# Mutating a nanobody against the toxin RelE

The target was the bacterial addiction module toxin RelE: MWVLERSPFLDGKLKRLNKNHPAETKAMLENLDKYLKALNEGANPINIQAGWIHHEPDGIKALDQKGTKGKPAQTRLYIFPAESSRQLHVITAGDKSSQRTDIQESRDYIKPLKERKHGKTV

The starting nanobody, numbered sequentially along its chain, was: QVQLVESGGGLVQAGGSLRLSCAASGYDSSFKSMGWFRQAPGKEREGVAAMNLRFGARLYADSVKGRFTISRDKGKNTVYLQMDSLKPEDTATYYCAASEFLLLLLGPVQWGQGTQVTVSS

This is the structural model for those sequences.
Amino acid sequence: MWVLERSPFLDGKLKRLNKNHPAETKAMLENLDKYLKALNEGANPINIQAGWIHHEPDGIKALDQKGTKGKPAQTRLYIFPAESSRQLHVITAGDKSSQRTDIQESRDYIKPLKERKHGKTV
Amino acid sequence: QVQLVESGGGLVQAGGSLRLSCAASGYDSSFKSMGWFRQAPGKEREGVAAMNLRFGARLYADSVKGRFTISRDKGKNTVYLQMDSLKPEDTATYYCAASEFLLLLLGPVQWGQGTQVTVSS
Repeated sequence: MWVLERSPFLDGKLKRLNKNHPAETKAMLENLDKYLKALNEGANPINIQAGWIHHEPDGIKALDQKGTKGKPAQTRLYIFPAESSRQLHVITAGDKSSQRTDIQESRDYIKPLKERKHGKTV
Repeated sequence: QVQLVESGGGLVQAGGSLRLSCAASGYDSSFKSMGWFRQAPGKEREGVAAMNLRFGARLYADSVKGRFTISRDKGKNTVYLQMDSLKPEDTATYYCAASEFLLLLLGPVQWGQGTQVTVSS
């Protein structure tokens, strides 16, 4: 069973995004639920693919706003599935204007997690 | 409407254990998650633990990881908080909460009345 981990950045970012883009934020969270369903049904993270999943550097995934009616703003929720620990990290969220920054923040967040796997002190 | 009813609070010595229960009654809701918040006097409510009702995915505050376990009854909208290795700083009113979103990420839409947990040294 996979356990969610929440980064220290997430709550503030998600609250702000929900204020400005409530329908898109709801859709991203529903897509997170679908992603978690696939993990808990035994899918390997590398094999979970859908039009609302974007693959970013270092194994980071971005879940987008698909499922929102009308002409939604482009929004993304950044996650990292740590397979060995069965932890799904929910890192940050943003709109189109913040994507580059959000991706870099996500990479910085997971760097210590990946360094532990290379035999460094736990 | 849906009502959340907490039980299981009380007084316990440090190092002890308590198990809180929260039952959702009334409307068979579209709630996707339930969980626990707590509030000590003079502080804001803070999230403690949350659980996806459909897939069992869980989230914990850092301060309670390894000591608290959220779980649920299969087929019911009832969640539990097993609290082990209790510390005086865990003293608070504990509130059950429910949300339309996974793991209460956007905050709850429904609250219980609260149950007091007091941990003496």

Every structure and binding outcome here was predicted, with no experimental measurement behind it.

## 1. N52L and F55S

The first mutant changed Asn52 and Phe55 in the binder's CDR2 loop. Neither had assignable contacts, because the starting design could not be placed reliably on RelE. Predicted affinity was higher, and this mutant became the parent, the design receiving further mutations.

Leu52 rested against target Leu4. Ser55 hydrogen-bonded to target Asp33, lay against Leu36 and Lys37, and made a backbone hydrogen bond with Asn40. A small polar residue may have suited this helix better than a bulky ring, although the two mutations could not be credited separately.

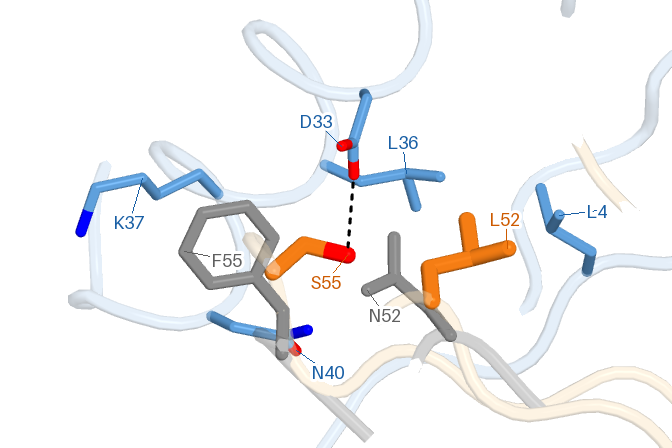
N52L and F55S near target Leu4, Asp33, Leu36, Lys37 and Asn40, with old side chains gray, new ones orange and target residues blue. These views use one predicted model apiece and draw its polar contacts as dashes; some don't hold up in repeat predictions, and the text doesn't count them.

## 2. R58T

Threonine replaced CDR2's Arg58, which shared a backbone-to-backbone hydrogen bond with target Leu4. With R58T, predicted binding went up, and the mutation was kept.

Thr58 preserved that bond, while binder Leu102 lost contact with target Leu32. These contacts did not explain the gain, though threonine's preference for extended backbones may have helped beside a target strand.

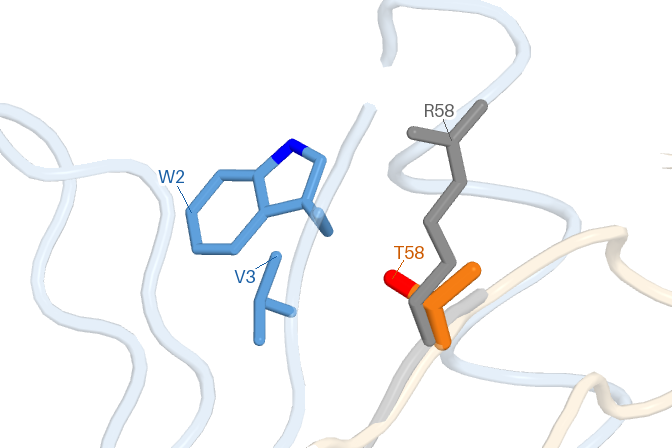
R58T beside target Trp2 and Val3.

## 3. R54S

Binder Arg54, changed here to serine, lay against target Asp33, Lys34 and Lys37, its positive charge close to that of Lys34. Against the target, the R54S form was predicted to perform on a par with the parent, and it was not adopted.

Ser54 only grazed Asp33 and Lys37. Relief from repulsion may have offset the lost packing.

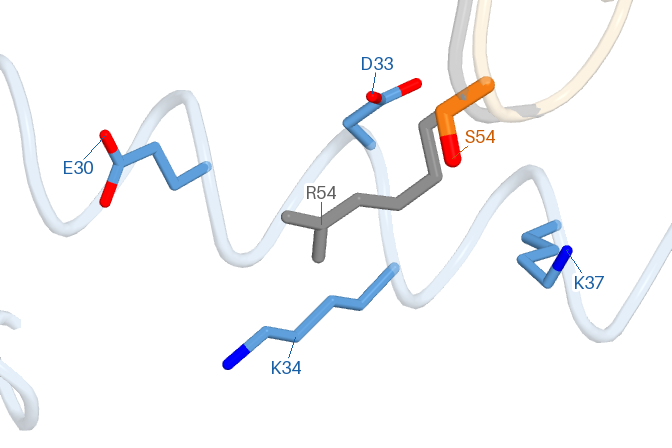
R54S with target Glu30, Asp33, Lys34 and Lys37.

## 4. L52Q

Glutamine replaced binder Leu52, which in this parent leaned on target Asp33. The prediction classed L52Q as affinity-lowering, so leucine stayed.

The mutant had no dependable binding geometry. A polar amide was possibly a poor substitute for leucine's nonpolar bulk.

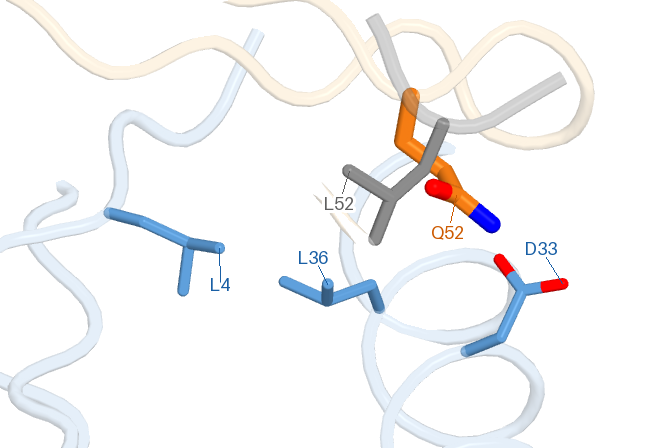
L52Q near target Leu4, Asp33 and Leu36.

## 5. L104V

In the binder's CDR3 loop, Leu104 made a backbone hydrogen bond with target Arg6. Once L104V was introduced, the modelled interaction weakened, and the parent was retained.

Val104 held no consistent contact, and binder Leu106 came away from target Asn18 and Leu29. Valine branches next to the backbone, which may have shifted this stretch of loop.

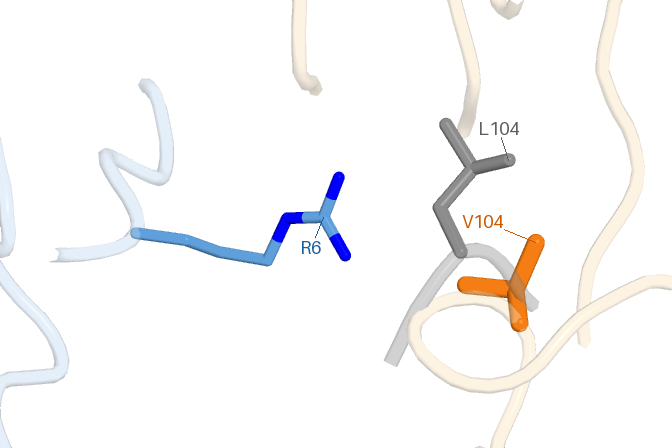
L104V beside target Arg6.

## 6. L104V and L106Y

This mutant combined L104V, at the position bonded to target Arg6, with tyrosine in place of binder Leu106, which touched target Asn18 and Leu29. For this pair, the interface was predicted to bind worse than the parent's, and neither mutation was kept.

Val104 again lacked a stable partner, and Tyr106 merely brushed Asn18. The larger ring apparently could not make up for the missing contacts.

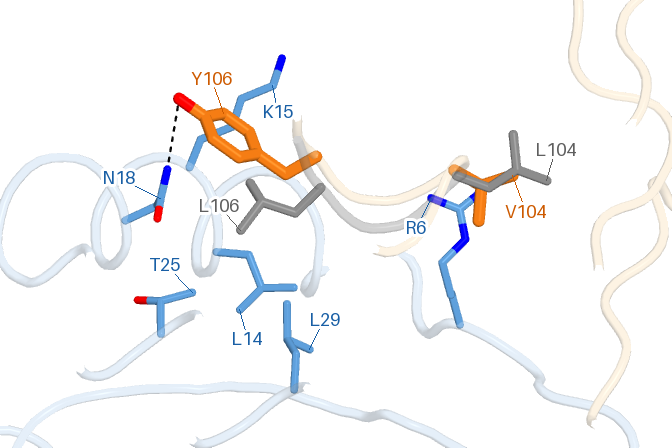
L104V and L106Y with target residues including Arg6, Asn18 and Leu29.

## 7. L52I and S55R

Before these mutations, binder Leu52 touched target Asp33, while Ser55 hydrogen-bonded with target Asp33 and Asn40 and nestled against Leu36 and Lys37. The mutant's predicted affinity was far lower than the parent's, and it was dropped.

No reliable complex emerged. Arginine may have crowded the helix and repelled Lys37, but isoleucine's different branching could also have contributed.

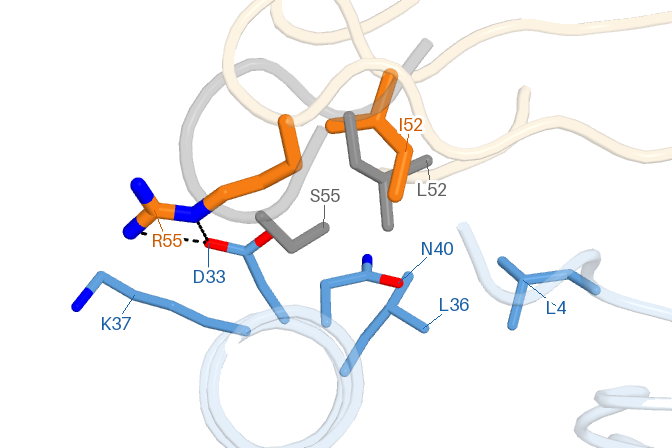
L52I and S55R near target Leu4, Asp33, Leu36, Lys37 and Asn40.

## 8. F101R

Arginine replaced CDR3's Phe101, which only skimmed target Lys26. Computed binding went down with F101R, so phenylalanine remained.

Arg101 made just a glancing contact with target Asn18. Such faint contacts explained little, though a positive charge near Lys26 may have been unfavorable.

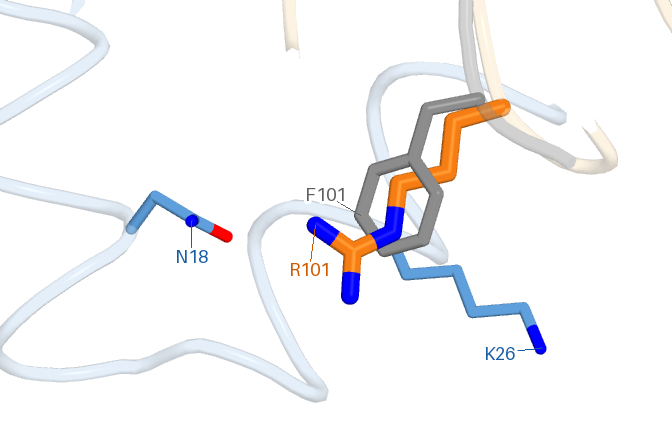
F101R with target Asn18 and Lys26.

## 9. S55M

Methionine replaced binder Ser55, the hydrogen-bonding partner of target Asp33 and Asn40. Against RelE, the S55M form was predicted to perform far worse than the parent, and it was set aside.

It could not be positioned with confidence. Methionine is longer and has no hydroxyl, so it probably sacrificed both the close fit and the side-chain bond to Asp33.

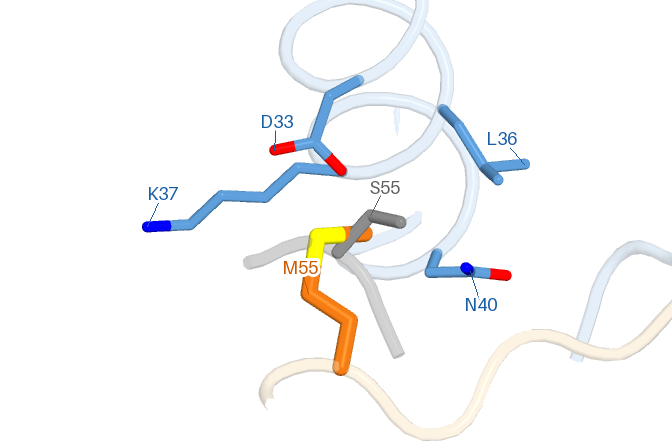
S55M beside target Asp33, Leu36, Lys37 and Asn40.

## 10. S99G

CDR3's Ser99, which had no lasting contact with the target, became glycine. The prediction marked S99G as strongly affinity-enhancing, and this mutant became the parent.

Gly99 had no lasting contact either, but its neighbors changed partners. Binder Phe101 now rested on target Leu29 and Glu30, and the backbone hydrogen bond with target Arg6 passed from binder Leu104 to Leu103. Binder Leu102 lost contact with Leu29, and Leu105 with Arg6. Glycine permits backbone angles that other residues resist, and it probably let the loop settle into a better arrangement.

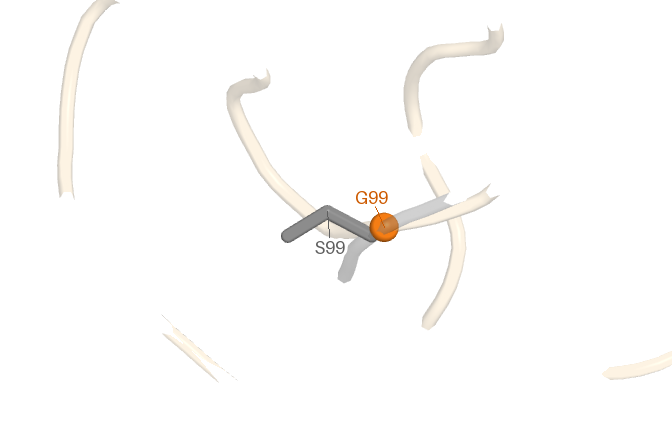
S99G, with no target residue near enough to draw.

## 11. A57L and L59M

In CDR2, Ala57 touched target Leu36, and Leu59 lay across target Leu4 and Arg6. Once A57L and L59M were introduced, the predicted interaction weakened sharply, and both were discarded.

The mutant lacked a trustworthy placement. Leucine may have overfilled the space at position 57, though methionine's share remained unknown.

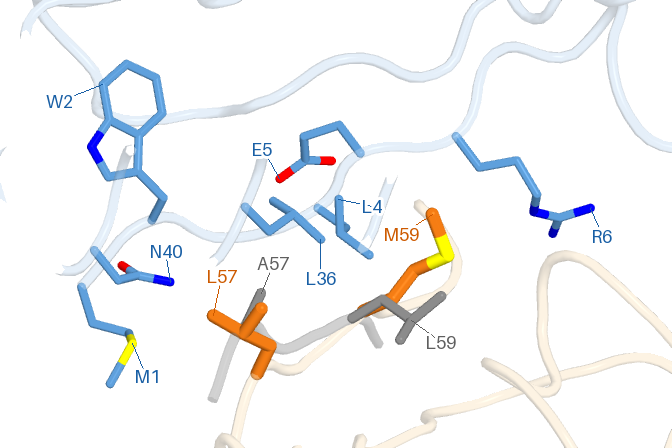
A57L and L59M with target residues including Leu4, Arg6 and Leu36.

## 12. L52V

Binder Leu52, still against target Asp33, was shortened to valine. For the L52V mutant, the modelled interface bound far worse, and the parent stood.

Val52 scarcely reached Asp33. Binder Arg54 gained a salt bridge to Asp33 but left target Lys34, and binder Phe101 gained contacts with target Leu32 and Asp33. Meanwhile, Ser55 lost its hydrogen bonds with Asp33. Together with L52Q, this suggested that leucine's shape and nonpolar character both helped seat CDR2.

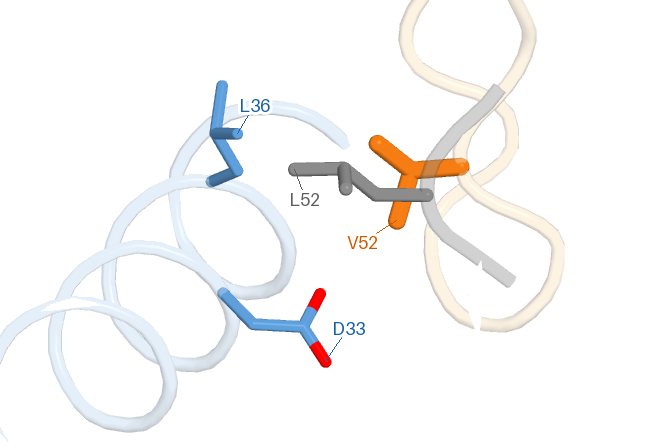
L52V near target Asp33 and Leu36.

## 13. L59E

Glutamate replaced binder Leu59, which contacted target Leu4 and Arg6. Predicted affinity was similar to the parent's, so leucine was retained.

Glu59 kept both contacts and added a salt bridge with Arg6, while binder Leu105 lost touch with target Thr25. That loss, or the cost of stripping water from the charges, may have cancelled the new attraction.

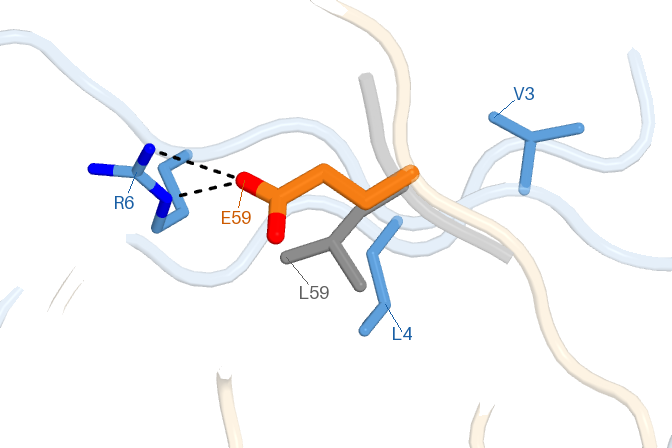
L59E beside target Val3, Leu4 and Arg6.

## 14. T58I and F101V

Binder Thr58 paired its backbone with those of target Trp2 and Leu4, and binder Phe101 covered target Leu29 and Glu30. With T58I and F101V, predicted binding went down steeply, and neither was carried forward.

Ile58 kept only the Leu4 bond, and Val101 only the Leu29 contact. Binder Tyr60 left target Val3, and Leu103 and Leu104 lost their respective bond and packing with target Arg6. Binder Leu102 instead reached target Leu29, and Leu105 reached target Leu10 and Asp11. Either mutation could have loosened the hold along the target strand.

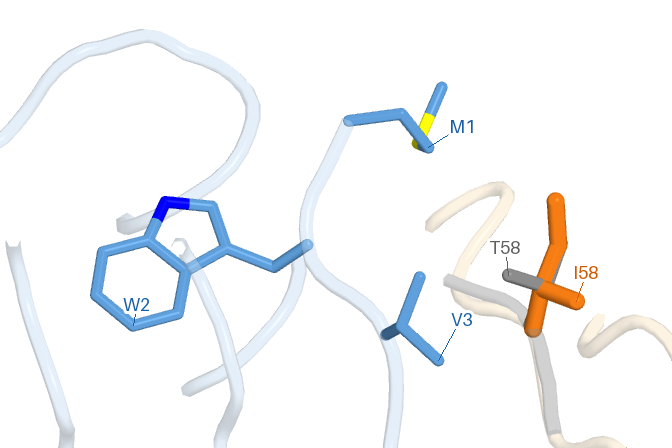
T58I with target Met1, Trp2 and Val3.

## 15. A57I and L103D

These mutations replaced binder Ala57, next to target Leu36, and binder Leu103, which had a backbone hydrogen bond with target Arg6. Against the target, this form was computed to perform far worse than the parent, and it was abandoned.

No convincing bound structure was found. Crowding at position 57 and a new charge in a leucine-rich loop were both plausible causes.

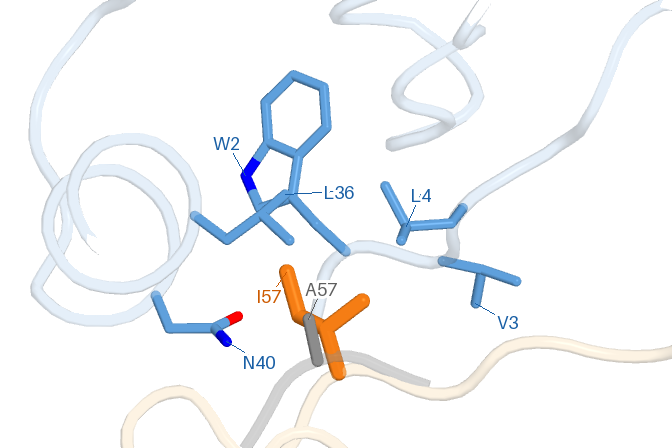
A57I near target Trp2, Val3, Leu4, Leu36 and Asn40.

## 16. F101L and L103Y

Both mutations fell in CDR3, where Phe101 met target Leu29 and Glu30 and Leu103 bonded with target Arg6. The pair was predicted to be strongly affinity-lowering and was not kept.

Leu101 retained both partners, whereas Tyr103 had no persistent contact. The missing Arg6 bond was a possible cause, but losing the ring at position 101 might also have mattered.

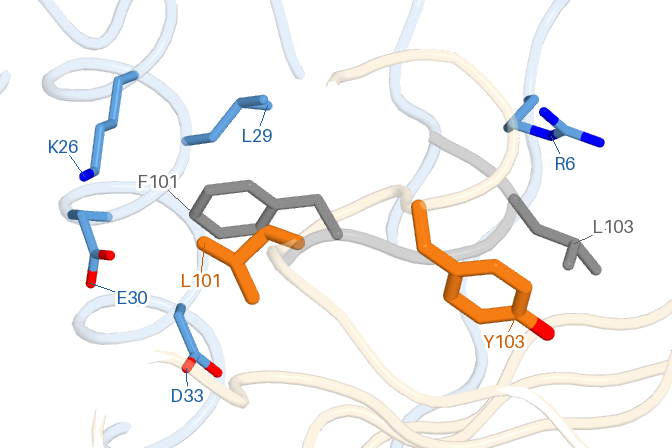
F101L and L103Y with target Arg6, Lys26, Leu29, Glu30 and Asp33.

## 17. S55Y

Binder Ser55 sat against target Asp33, Leu36 and Lys37, hydrogen-bonding with Asp33 and Asn40. Once S55Y was introduced, the computed interaction weakened greatly, leaving the parent in place.

Tyr55 touched Asp33 and Lys37 without those hydrogen bonds. Binder Leu52 and Arg54 lost their packing on Asp33, and Arg54 also left target Lys34, although binder Leu106 gained target Asn18 and Leu29. The ring probably pushed CDR2 away from the helix.

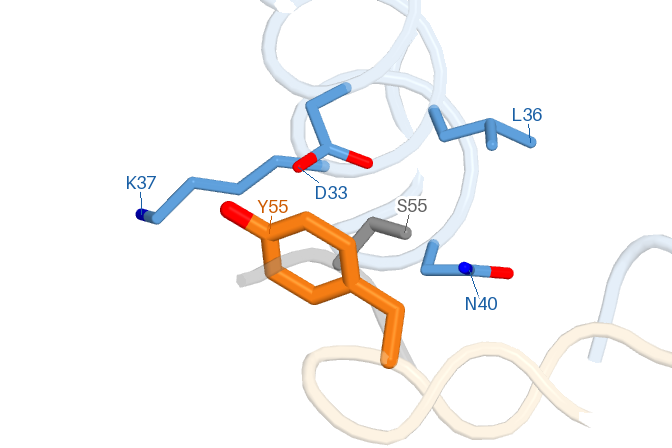
S55Y beside target Asp33, Leu36, Lys37 and Asn40.

## 18. S55G

Glycine removed binder Ser55's side chain, including the hydroxyl bonded to target Asp33. For the S55G mutant, the interface was predicted to bind far worse, and serine stayed.

Its binding geometry was uncertain. Since both larger and smaller replacements fared poorly, the position seemed to need a hydroxyl on a short side chain.

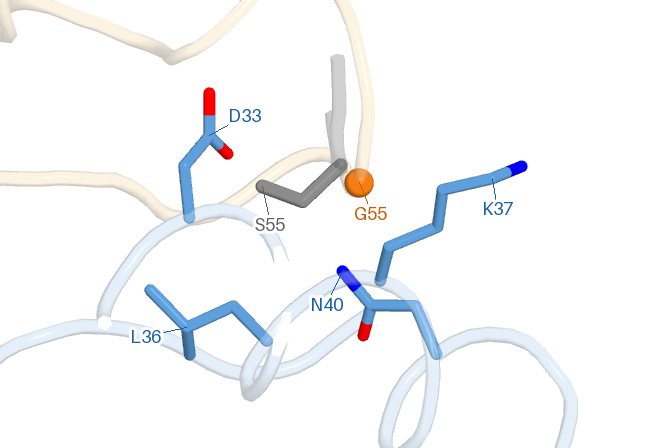
S55G laid onto the parent's pose, with target Asp33, Leu36, Lys37 and Asn40.

## The resulting design and what RelE favored

The best design carried N52L, F55S, R58T and S99G, and was predicted to bind far better than the start, with a confidently modelled interface: QVQLVESGGGLVQAGGSLRLSCAASGYDSSFKSMGWFRQAPGKEREGVAAMLLRSGATLYADSVKGRFTISRDKGKNTVYLQMDSLKPEDTATYYCAAGEFLLLLLGPVQWGQGTQVTVSS

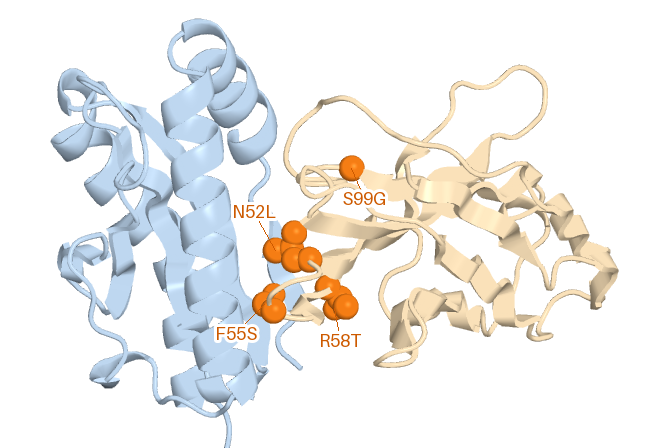
The whole final complex, with RelE pale blue, the nanobody pale orange and side chains that differ from the start as orange spheres.

At the target helix bearing Asp33, the predictions favored a closely fitted CDR2: leucine at 52, a small hydrogen-bonding serine at 55, and probably a small residue at 57, which was changed only in paired mutations. Along the target strand, they favored threonine over arginine at 58, with its backbone bonded to Trp2 and Leu4. Binder Leu59 and Tyr60 extended this contact, and positions 54 and 59 tolerated serine and glutamate, respectively.

In CDR3, the predictions favored glycine at 99 and hydrophobic side chains beyond it: Phe101 on target Leu29 and Glu30, Leu103 and Leu104 at target Arg6, and Leu105 on target Asn18, Thr25 and Leu29. Modelled salt bridges joined binder Lys32, Lys65 and Glu100 to target Glu30, Glu5 and Lys26, respectively, although no mutation tested them.

The changes to avoid, by these predictions, were enlarging or removing the side chain at 55, glutamine or valine at 52, arginine at 101 and valine at 104.